Scientist: The target is a DUF2285 domain-containing protein from Pseudomonadota.

Target sequence: MQVPVELDPDVADEAPSGPTITAYDEQHYVTYMRLLDASRDEADWTEAARIILHRDPATEEARTRHCWESHLARAQWLSKGGYRWILEQAIRKGL

Starting minibinder: MSELEKELEEILNNMDFLMFVYNKIVKQYGEEGNLPYDMLEKMKKKYKKLEKKAIELLEKVIEERASQ

Here is the predicted structure of the unmutated complex.
Amino acid sequence: MQVPVELDPDVADEAPSGPTITAYDEQHYVTYMRLLDASRDEADWTEAARIILHRDPATEEARTRHCWESHLARAQWLSKGGYRWILEQAIRKGL
Amino acid sequence: MSELEKELEEILNNMDFLMFVYNKIVKQYGEEGNLPYDMLEKMKKKYKKLEKKAIELLEKVIEERASQ
């Protein structure tokens, strides 16, 4: 049973960094997609952090910057093929 | 791989990921009868923009290779 995706969840200070997709990742697919959109549109990371991550860089800049950087890096990793591993495993299980 | 080819690959990967998320939302929230139409429409518009960029980049890659 796959973890439900959330449309606008709160986030941890640091995204996962391991080689496999975690339950946290599955919960945050929409978050990751929105981060990729913001990055590609060259949006101000501070505005993206407020809107997508629910973090205010004005109050804790270093913590918020780390949150932004780790989640964007995770989204990029997922975009390059991480989600395909999960899709392939789901297909195999359905056989 | 040239920078144009890397950029094209990134756009294609982002399109694949966007489609994956779109389908997951439709399946999950469609079963609950609670589709987030505003978000889904924004995702469709974004996909079309990425597709247009991918076509433009592909044309440039073809021109780049033809000049080598």
């Amino acid at each position: 049973m796959q973890v439900p995706v959330e449309l606008d969840p709160d986030v941890a200070d640091e995204a996962p960094s391991g080689p496999t997709i975690t339950a946290y990742d599955e919960q945050h697919y929409v978050t990751y997609m929105r981060l990729l959109d913001a990055s590609r549109d060259e949006a101000d990371w501070t505005e993206a952090a407020r809107i997508i991550l629910h973090r205010d860089p004005a109050t804790e800049e270093a913590r918020t910057r780390h949150c932004w950087e780790s989640h964007l890096a995770r989204a990029q990793w997922l975009s390059k093929g991480g989600y395909r591993w999960i899709l392939e495993q789901a297909i195999r299980k359905g056989l | 791989m040239s920078e144009l080819e890397k950029e094209l690959e990134e756009i294609l990967n982002n399109m694949d990921f966007l489609m994956f998320v779109y389908n997951k939302i439709v399946k999950q929230y469609g079963e609950e009868g609670n589709l987030p139409y505003d978000m889904l429409e924004k995702m469709k518009k974004k996909y079309k923009k990425l597709e247009k960029k991918a076509i433009e980049l592909l044309e440039k890659v073809i021109e780049e290779r033809a000049s080598q």

The structures and effects on binding discussed here are computed, so they are plausible estimates rather than measurements.

What happens with valine in place of the binder's Leu18 and glutamate in place of its Lys53?

Colleague: Affinity is expected to stay about the same. Valine rests against the target's Met33, as leucine does. Glu53 forms a salt bridge with the target's Arg40, where lysine has no lasting partner, but the binder's Asn14 loses its hydrogen bond to the target's Ser79. The starting design remains the running best.

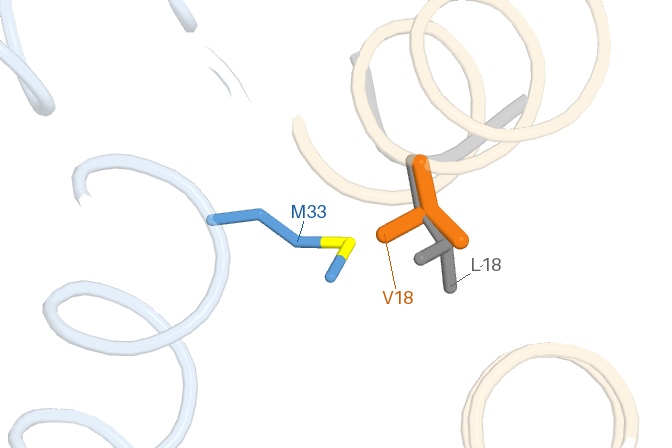
Valine in place of Leu18 beside the target's Met33, with the old side chain gray, the new one orange and the target's residues blue. Only one of the repeated predictions is pictured each time, with dashes for its possible hydrogen bonds; only those that persist from model to model count as bonds in the text.

Scientist: What about alanine in place of Val21 and proline in place of Tyr29, both in the binder's first helix?

Colleague: That design is expected to reduce affinity sharply. Val21 normally nestles against the target's Tyr29, Val30 and Met33, while the binder's Tyr29 touches the target's Leu7 and hydrogen-bonds to its Val5 backbone. The variant cannot be placed reliably on the target. Alanine may leave a gap and proline may disturb the helix, but their effects cannot be separated.

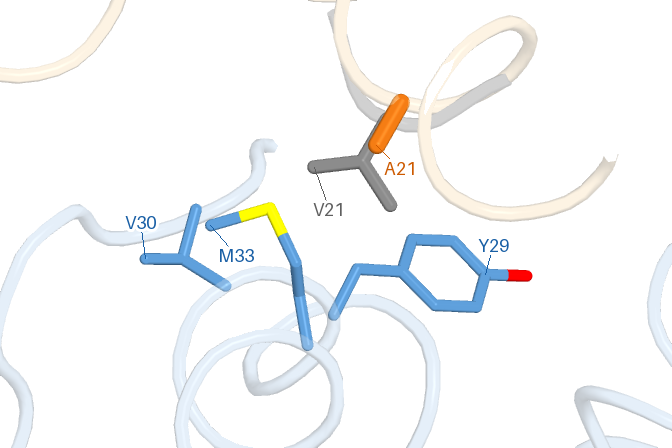
Alanine in place of Val21, overlaid on the earlier design's pose, with the target's Tyr29, Val30 and Met33.

Scientist: And arginine in place of Asp16, with leucine in place of Phe17?

Colleague: Together they are expected to reduce affinity. Phe17 lies among the target's Tyr29, Tyr32, Met33, Leu36, Leu78, Ser79 and Tyr83, and leucine keeps only Ser79. Arg16 touches the target's Tyr83 but lacks aspartate's backbone hydrogen bond there and its salt bridge to the target's Arg84. A poorly filled hydrophobic site, the reversed charge or both could be responsible.

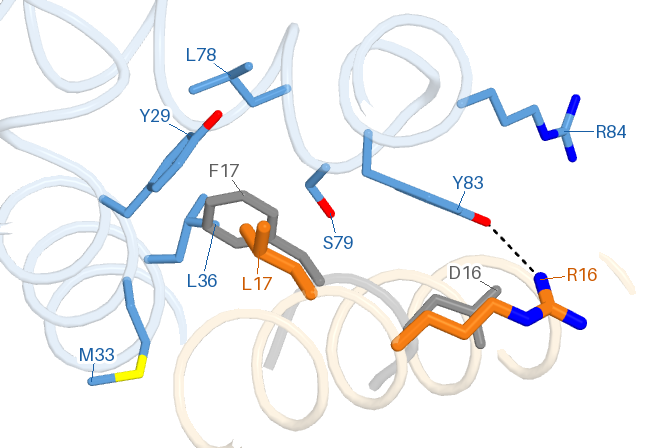
Leucine in place of Phe17 and arginine in place of Asp16, with target residues including Met33, Ser79, Tyr83 and Arg84.

Scientist: How does the binder fare with aspartate in place of Pro36 and phenylalanine in place of Met43?

Colleague: Reduced affinity is expected. Pro36, in the loop between the helices, touches the target's Leu7, whereas aspartate finds no stable partner. In the second helix, Phe43 keeps methionine's contact with the target's Met33. The binder's Met39 and Lys46 also lose the target's Val30 and Asp41, respectively, so the pair may shift how that helix sits.

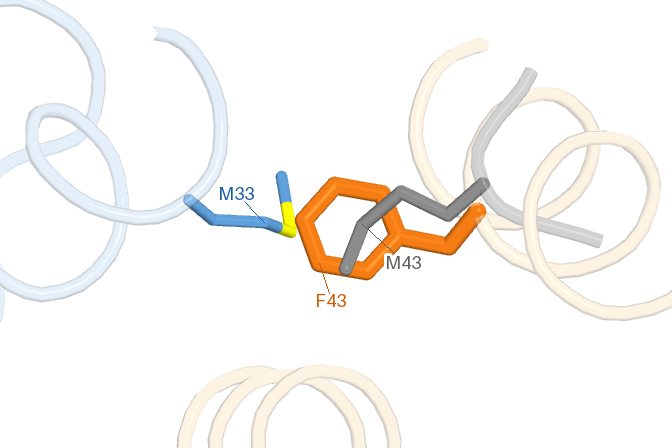
Phenylalanine in place of Met43, beside the target's Met33.

Scientist: What does leucine in place of the binder's Tyr29 do alone?

Colleague: It is expected to reduce affinity. Leucine still meets the target's Leu7, but its side chain cannot hydrogen-bond to the target's Val5 backbone. The bond from the binder's Asn14 to the target's Ser79 also disappears. This suggests that tyrosine contributes through its hydroxyl as well as its hydrophobic surface.

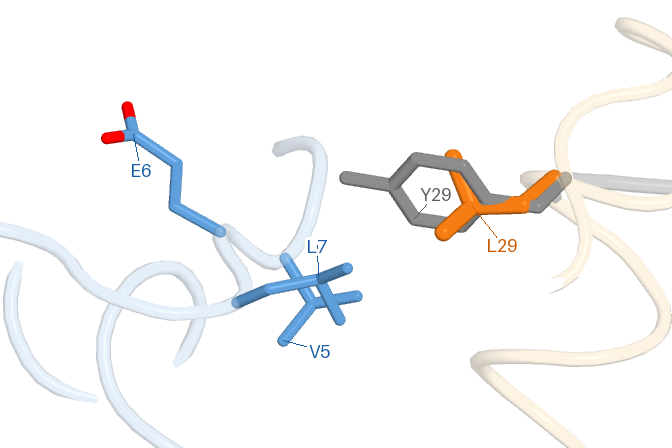
Leucine in place of the binder's Tyr29, with the target's Val5, Glu6 and Leu7.

Scientist: Suppose the binder has methionine in place of Phe17 and glutamine in place of Val21.

Colleague: A large reduction in affinity is expected. Both original residues cover the hydrophobic surface around the target's Tyr29 and Met33. No dependable arrangement emerges for the variant, so its contacts are unknown. A flexible chain and a polar amide plausibly suit that surface less well, though neither can be blamed individually.

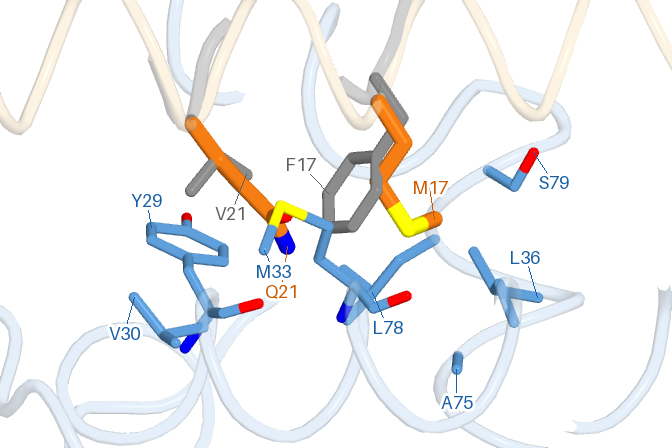
Methionine in place of Phe17 and glutamine in place of Val21, overlaid on the earlier pose, with target residues including Tyr29, Val30, Met33 and Leu36.

Scientist: What about tyrosine in place of Phe20?

Colleague: This substitution is expected to reduce affinity. Phe20, in the first helix, lies against the target's Tyr29 and Tyr83, and tyrosine retains only the former. The added hydroxyl may be awkward to accommodate there, moving the ring.

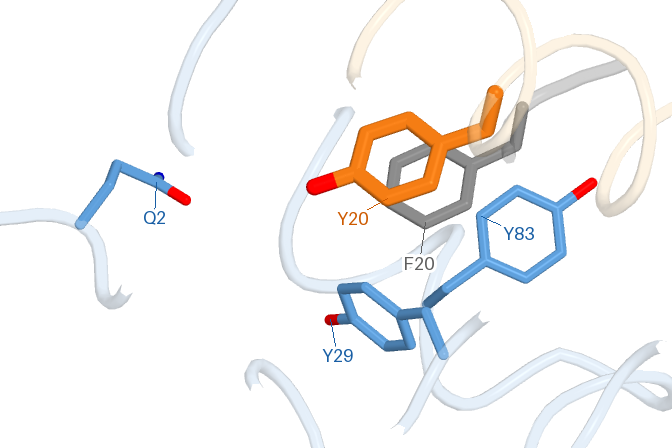
Tyrosine in place of Phe20, with the target's Gln2, Tyr29 and Tyr83.

Scientist: And glutamate in place of Val21, together with phenylalanine in place of Lys46?

Colleague: They are expected to reduce affinity greatly. The prediction settles on no trustworthy binding position, so only the old contacts offer clues. Glutamate would bring a charge into valine's hydrophobic site, and phenylalanine cannot reproduce lysine's salt bridges to the target's Asp37 and Asp41. Either could be costly.

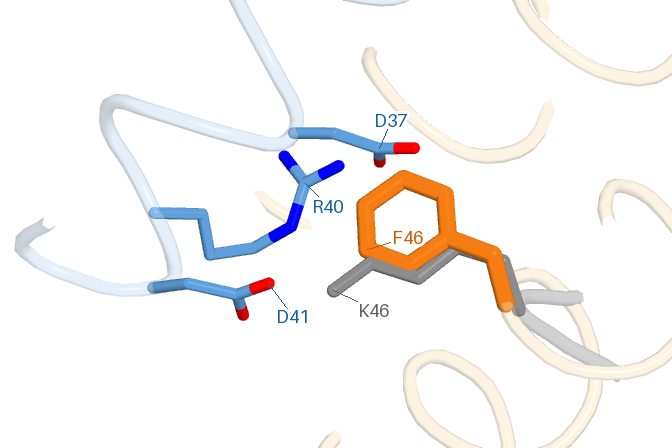
Phenylalanine in place of Lys46, overlaid on the earlier pose, with the target's Asp37, Arg40 and Asp41.

Scientist: What comes of tyrosine in place of Ile25?

Colleague: Even alone, it is expected to reduce affinity severely. Ile25 sits in the first helix against the target's Leu7 and Val30. With tyrosine, the binder's placement becomes uncertain. A reasonable inference is that the long aromatic side chain does not fit a space suited to a smaller aliphatic one.

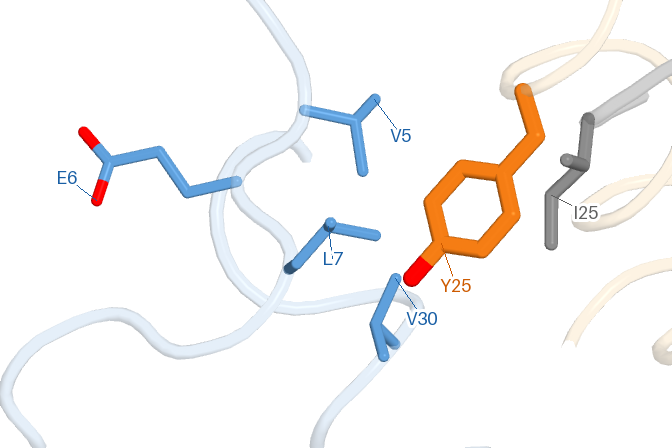
Tyrosine in place of Ile25, with the target's Val5, Glu6, Leu7 and Val30.

Scientist: How about tryptophan in place of Phe20?

Colleague: The expectation is reduced affinity. Tryptophan keeps the target's Tyr29 and reaches its Ile86, but gives up its Tyr83. Tyrosine loses that same contact, so both larger rings seem to fit this site less well than phenylalanine. The running best is still the starting design.

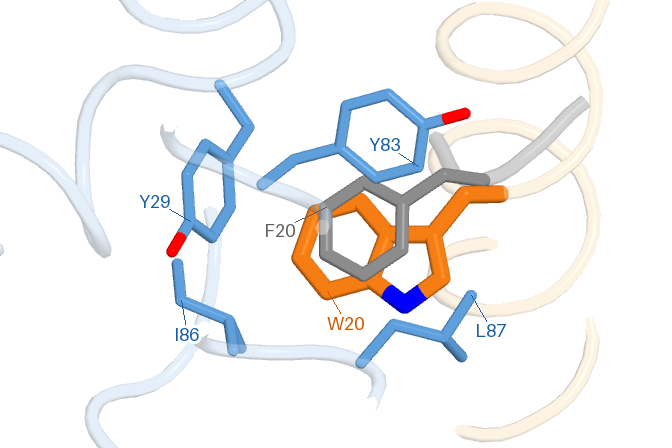
Tryptophan in place of Phe20, with the target's Tyr29, Tyr83, Ile86 and Leu87.

Scientist: What happens with arginine in place of Lys46 and glutamate in place of Lys53?

Colleague: This design is expected to enhance affinity and becomes the running best, so both substitutions carry forward. Arg46 keeps the salt bridges to the target's Asp37 and Asp41 and adds a hydrogen bond to the Asp37 backbone. Position 53, previously unengaged, pairs with the target's Arg40, and the binder's Lys49 gains a salt bridge to the target's Asp41. The second helix appears to match this mixed patch of charges better. Glu53 brings no net gain alongside Val18, which hints at a role for arginine, but neither substitution appears alone.

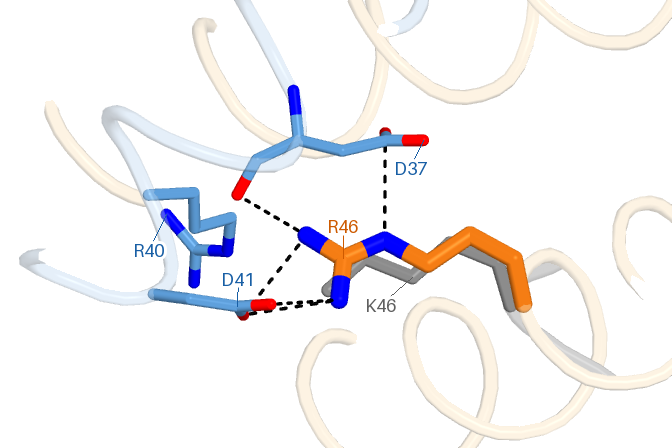
Arginine in place of Lys46, with the target's Asp37, Arg40 and Asp41.

Scientist: On that background, what does aspartate in place of the binder's Glu7 do?

Colleague: It is expected to enhance affinity further, and Asp7 joins the running best. Either acid at this first-helix position forms a salt bridge with the target's Arg40, but with aspartate the binder's Glu10 does so too. Perhaps the shorter side chain holds the arginine where the neighbouring acid can share it.

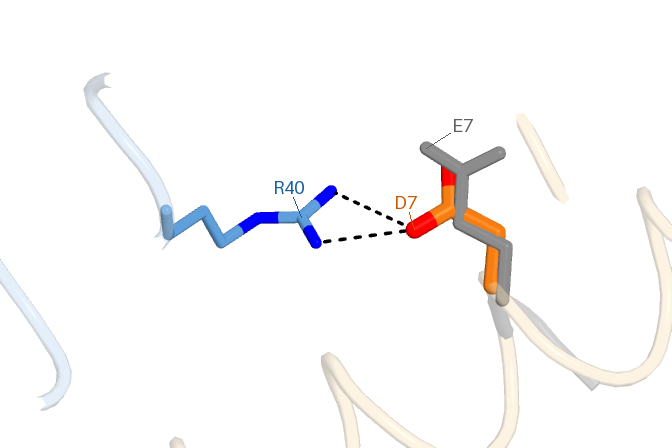
Aspartate in place of Glu7, beside the target's Arg40.

Scientist: And leucine in place of Ile25?

Colleague: Expected affinity is essentially unchanged, so isoleucine stays. Leucine preserves the contacts with the target's Leu7 and Val30 and adds its Val5, while the binder's Phe17 picks up the target's Leu78. Set beside the tyrosine result, this suggests the site tolerates different branching at the same size. Extra contacts need not mean a better design.

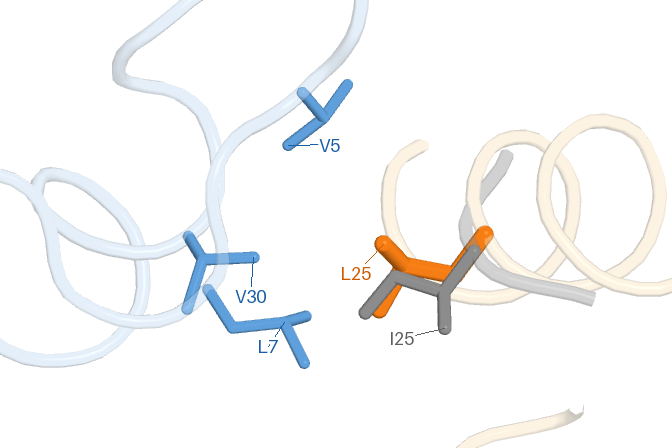
Leucine in place of Ile25, with the target's Val5, Leu7 and Val30.

Scientist: What about glycine in place of Asn13?

Colleague: It is expected to leave affinity much as it is. Asn13, in the first helix, leans on the target's Ser79, and glycine makes a backbone hydrogen bond with that residue instead. The binder's Phe17 again gains the target's Leu78. The asparagine side chain seems dispensable, but the substitution is not carried forward.

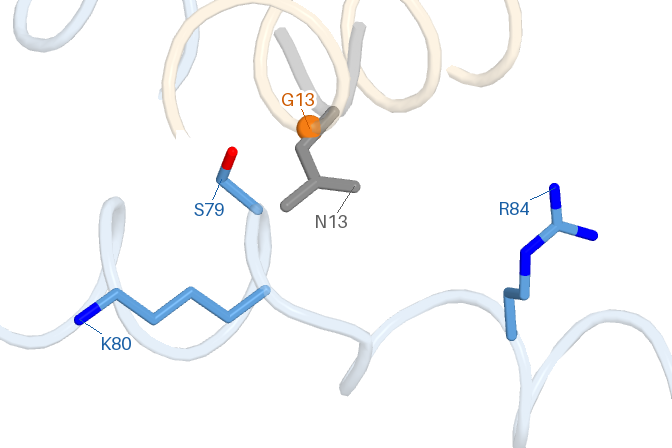
Glycine in place of Asn13, with the target's Ser79, Lys80 and Arg84.

Scientist: How does asparagine in place of Arg46 compare?

Colleague: That is expected to reduce affinity. Asparagine hydrogen-bonds to the target's Asp37, but arginine's salt bridges to Asp37 and Asp41 are gone, as is the one between the binder's Glu10 and the target's Arg40. These acidic target residues probably favor a long, positive side chain over a short, neutral one.

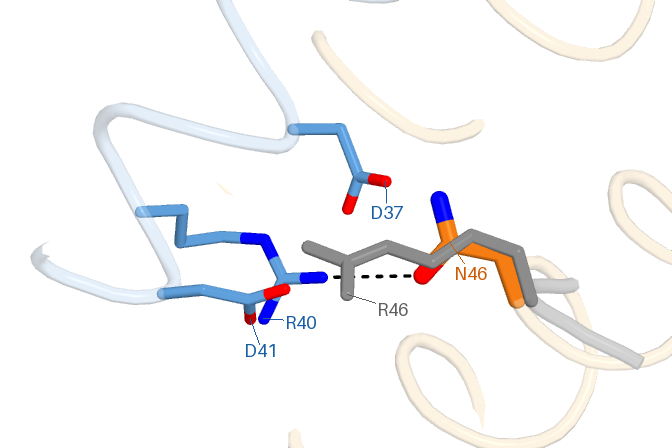
Asparagine in place of Arg46, with the target's Asp37, Arg40 and Asp41.

Scientist: Suppose there is leucine in place of Met39.

Colleague: Little change in affinity is expected, and the running best keeps methionine. Met39, in the second helix, rests on the target's Leu7 and Val30, whereas leucine only grazes its Leu7 and Arg34. The binder's Glu10 also loses its bridge to the target's Arg40. The contacts do not explain why these losses are tolerated.

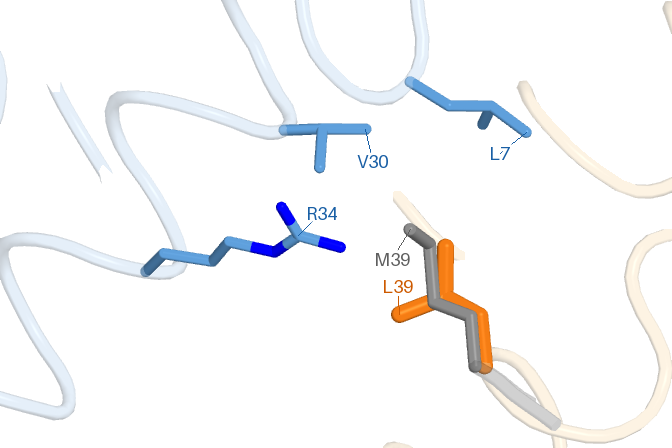
Leucine in place of Met39, with the target's Leu7, Val30 and Arg34.

Scientist: What does leucine in place of Val21 do?

Colleague: It is expected to reduce affinity. Leucine keeps valine's contacts with the target's Tyr29, Val30 and Met33 and extends to its Val5. However, the binder's Ile25, one helical turn away, loses the target's Leu7 and Val30. The extra bulk may prop that neighbour away from the surface.

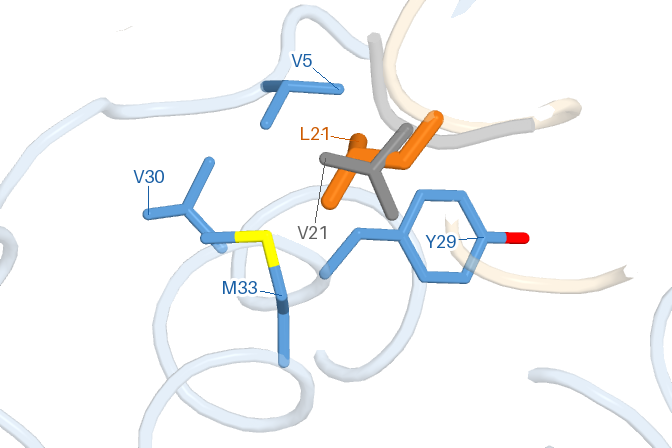
Leucine in place of Val21, with the target's Val5, Tyr29, Val30 and Met33.

Scientist: And alanine in place of Lys48?

Colleague: Affinity is expected to hold roughly steady. Neither residue at this second-helix position makes a persistent contact with the target, which probably explains the indifference. The running best keeps lysine.

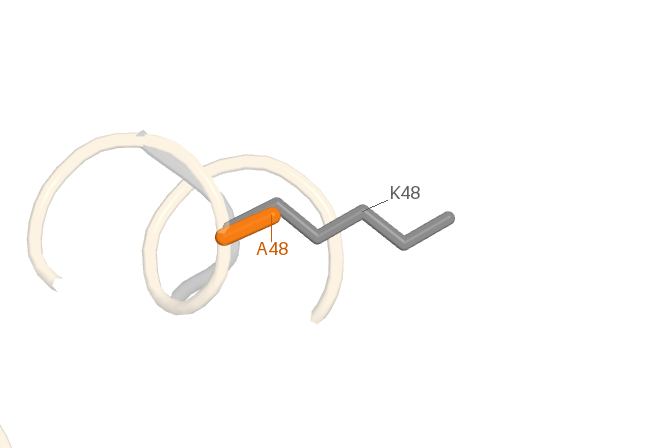
Alanine in place of Lys48, with no target residue near enough to be drawn.

Scientist: Which design is best overall?

Colleague: The one with aspartate in place of Glu7, arginine in place of Lys46 and glutamate in place of Lys53. Together these are expected to enhance affinity greatly over the start, and the interface is predicted with confidence.

Its sequence: MSELEKDLEEILNNMDFLMFVYNKIVKQYGEEGNLPYDMLEKMKKRYKKLEKEAIELLEKVIEERASQ

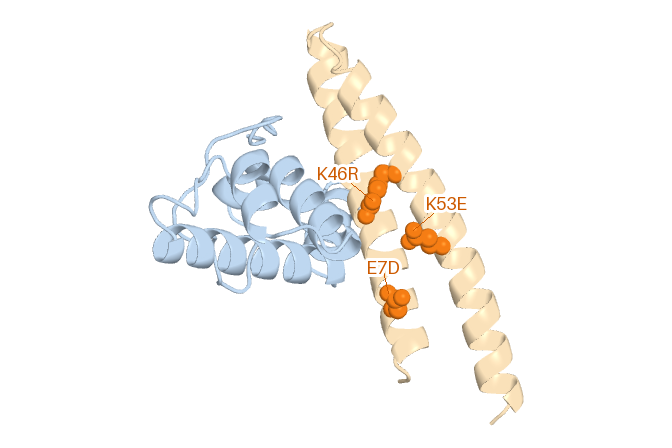
The whole final complex, with the target pale blue, the binder pale orange and the side chains that differ from the start as orange spheres.

Scientist: So what does this target want from a binder?

Colleague: The predictions favor a closely fitted hydrophobic face on the first helix. That means phenylalanine at 17 against the target's Tyr29, Tyr32, Met33 and Leu36, phenylalanine at 20, a compact valine at 21, and isoleucine or leucine at 25. Further along, the binder's Gln28 and Tyr29 supply hydrogen bonds to the backbone of the target's Val5, while its Pro36 helps cover the target's Leu7.

They also favor complementary charges beside that face, where all the retained substitutions lie. A long, positive side chain at binder position 46 meets the target's Asp37 and Asp41, and acids at 7, 10 and 53 surround the target's Arg40.

Binder positions 13, 39 and 48 tolerate the substitutions tried. The predictions argue against larger rings at 20, extra bulk at 21, tyrosine at 25, losing the hydrogen bond at 29 and removing the charge at 46. They also disfavor replacing Phe17 or making position 21 smaller or polar, though that evidence comes only from paired substitutions.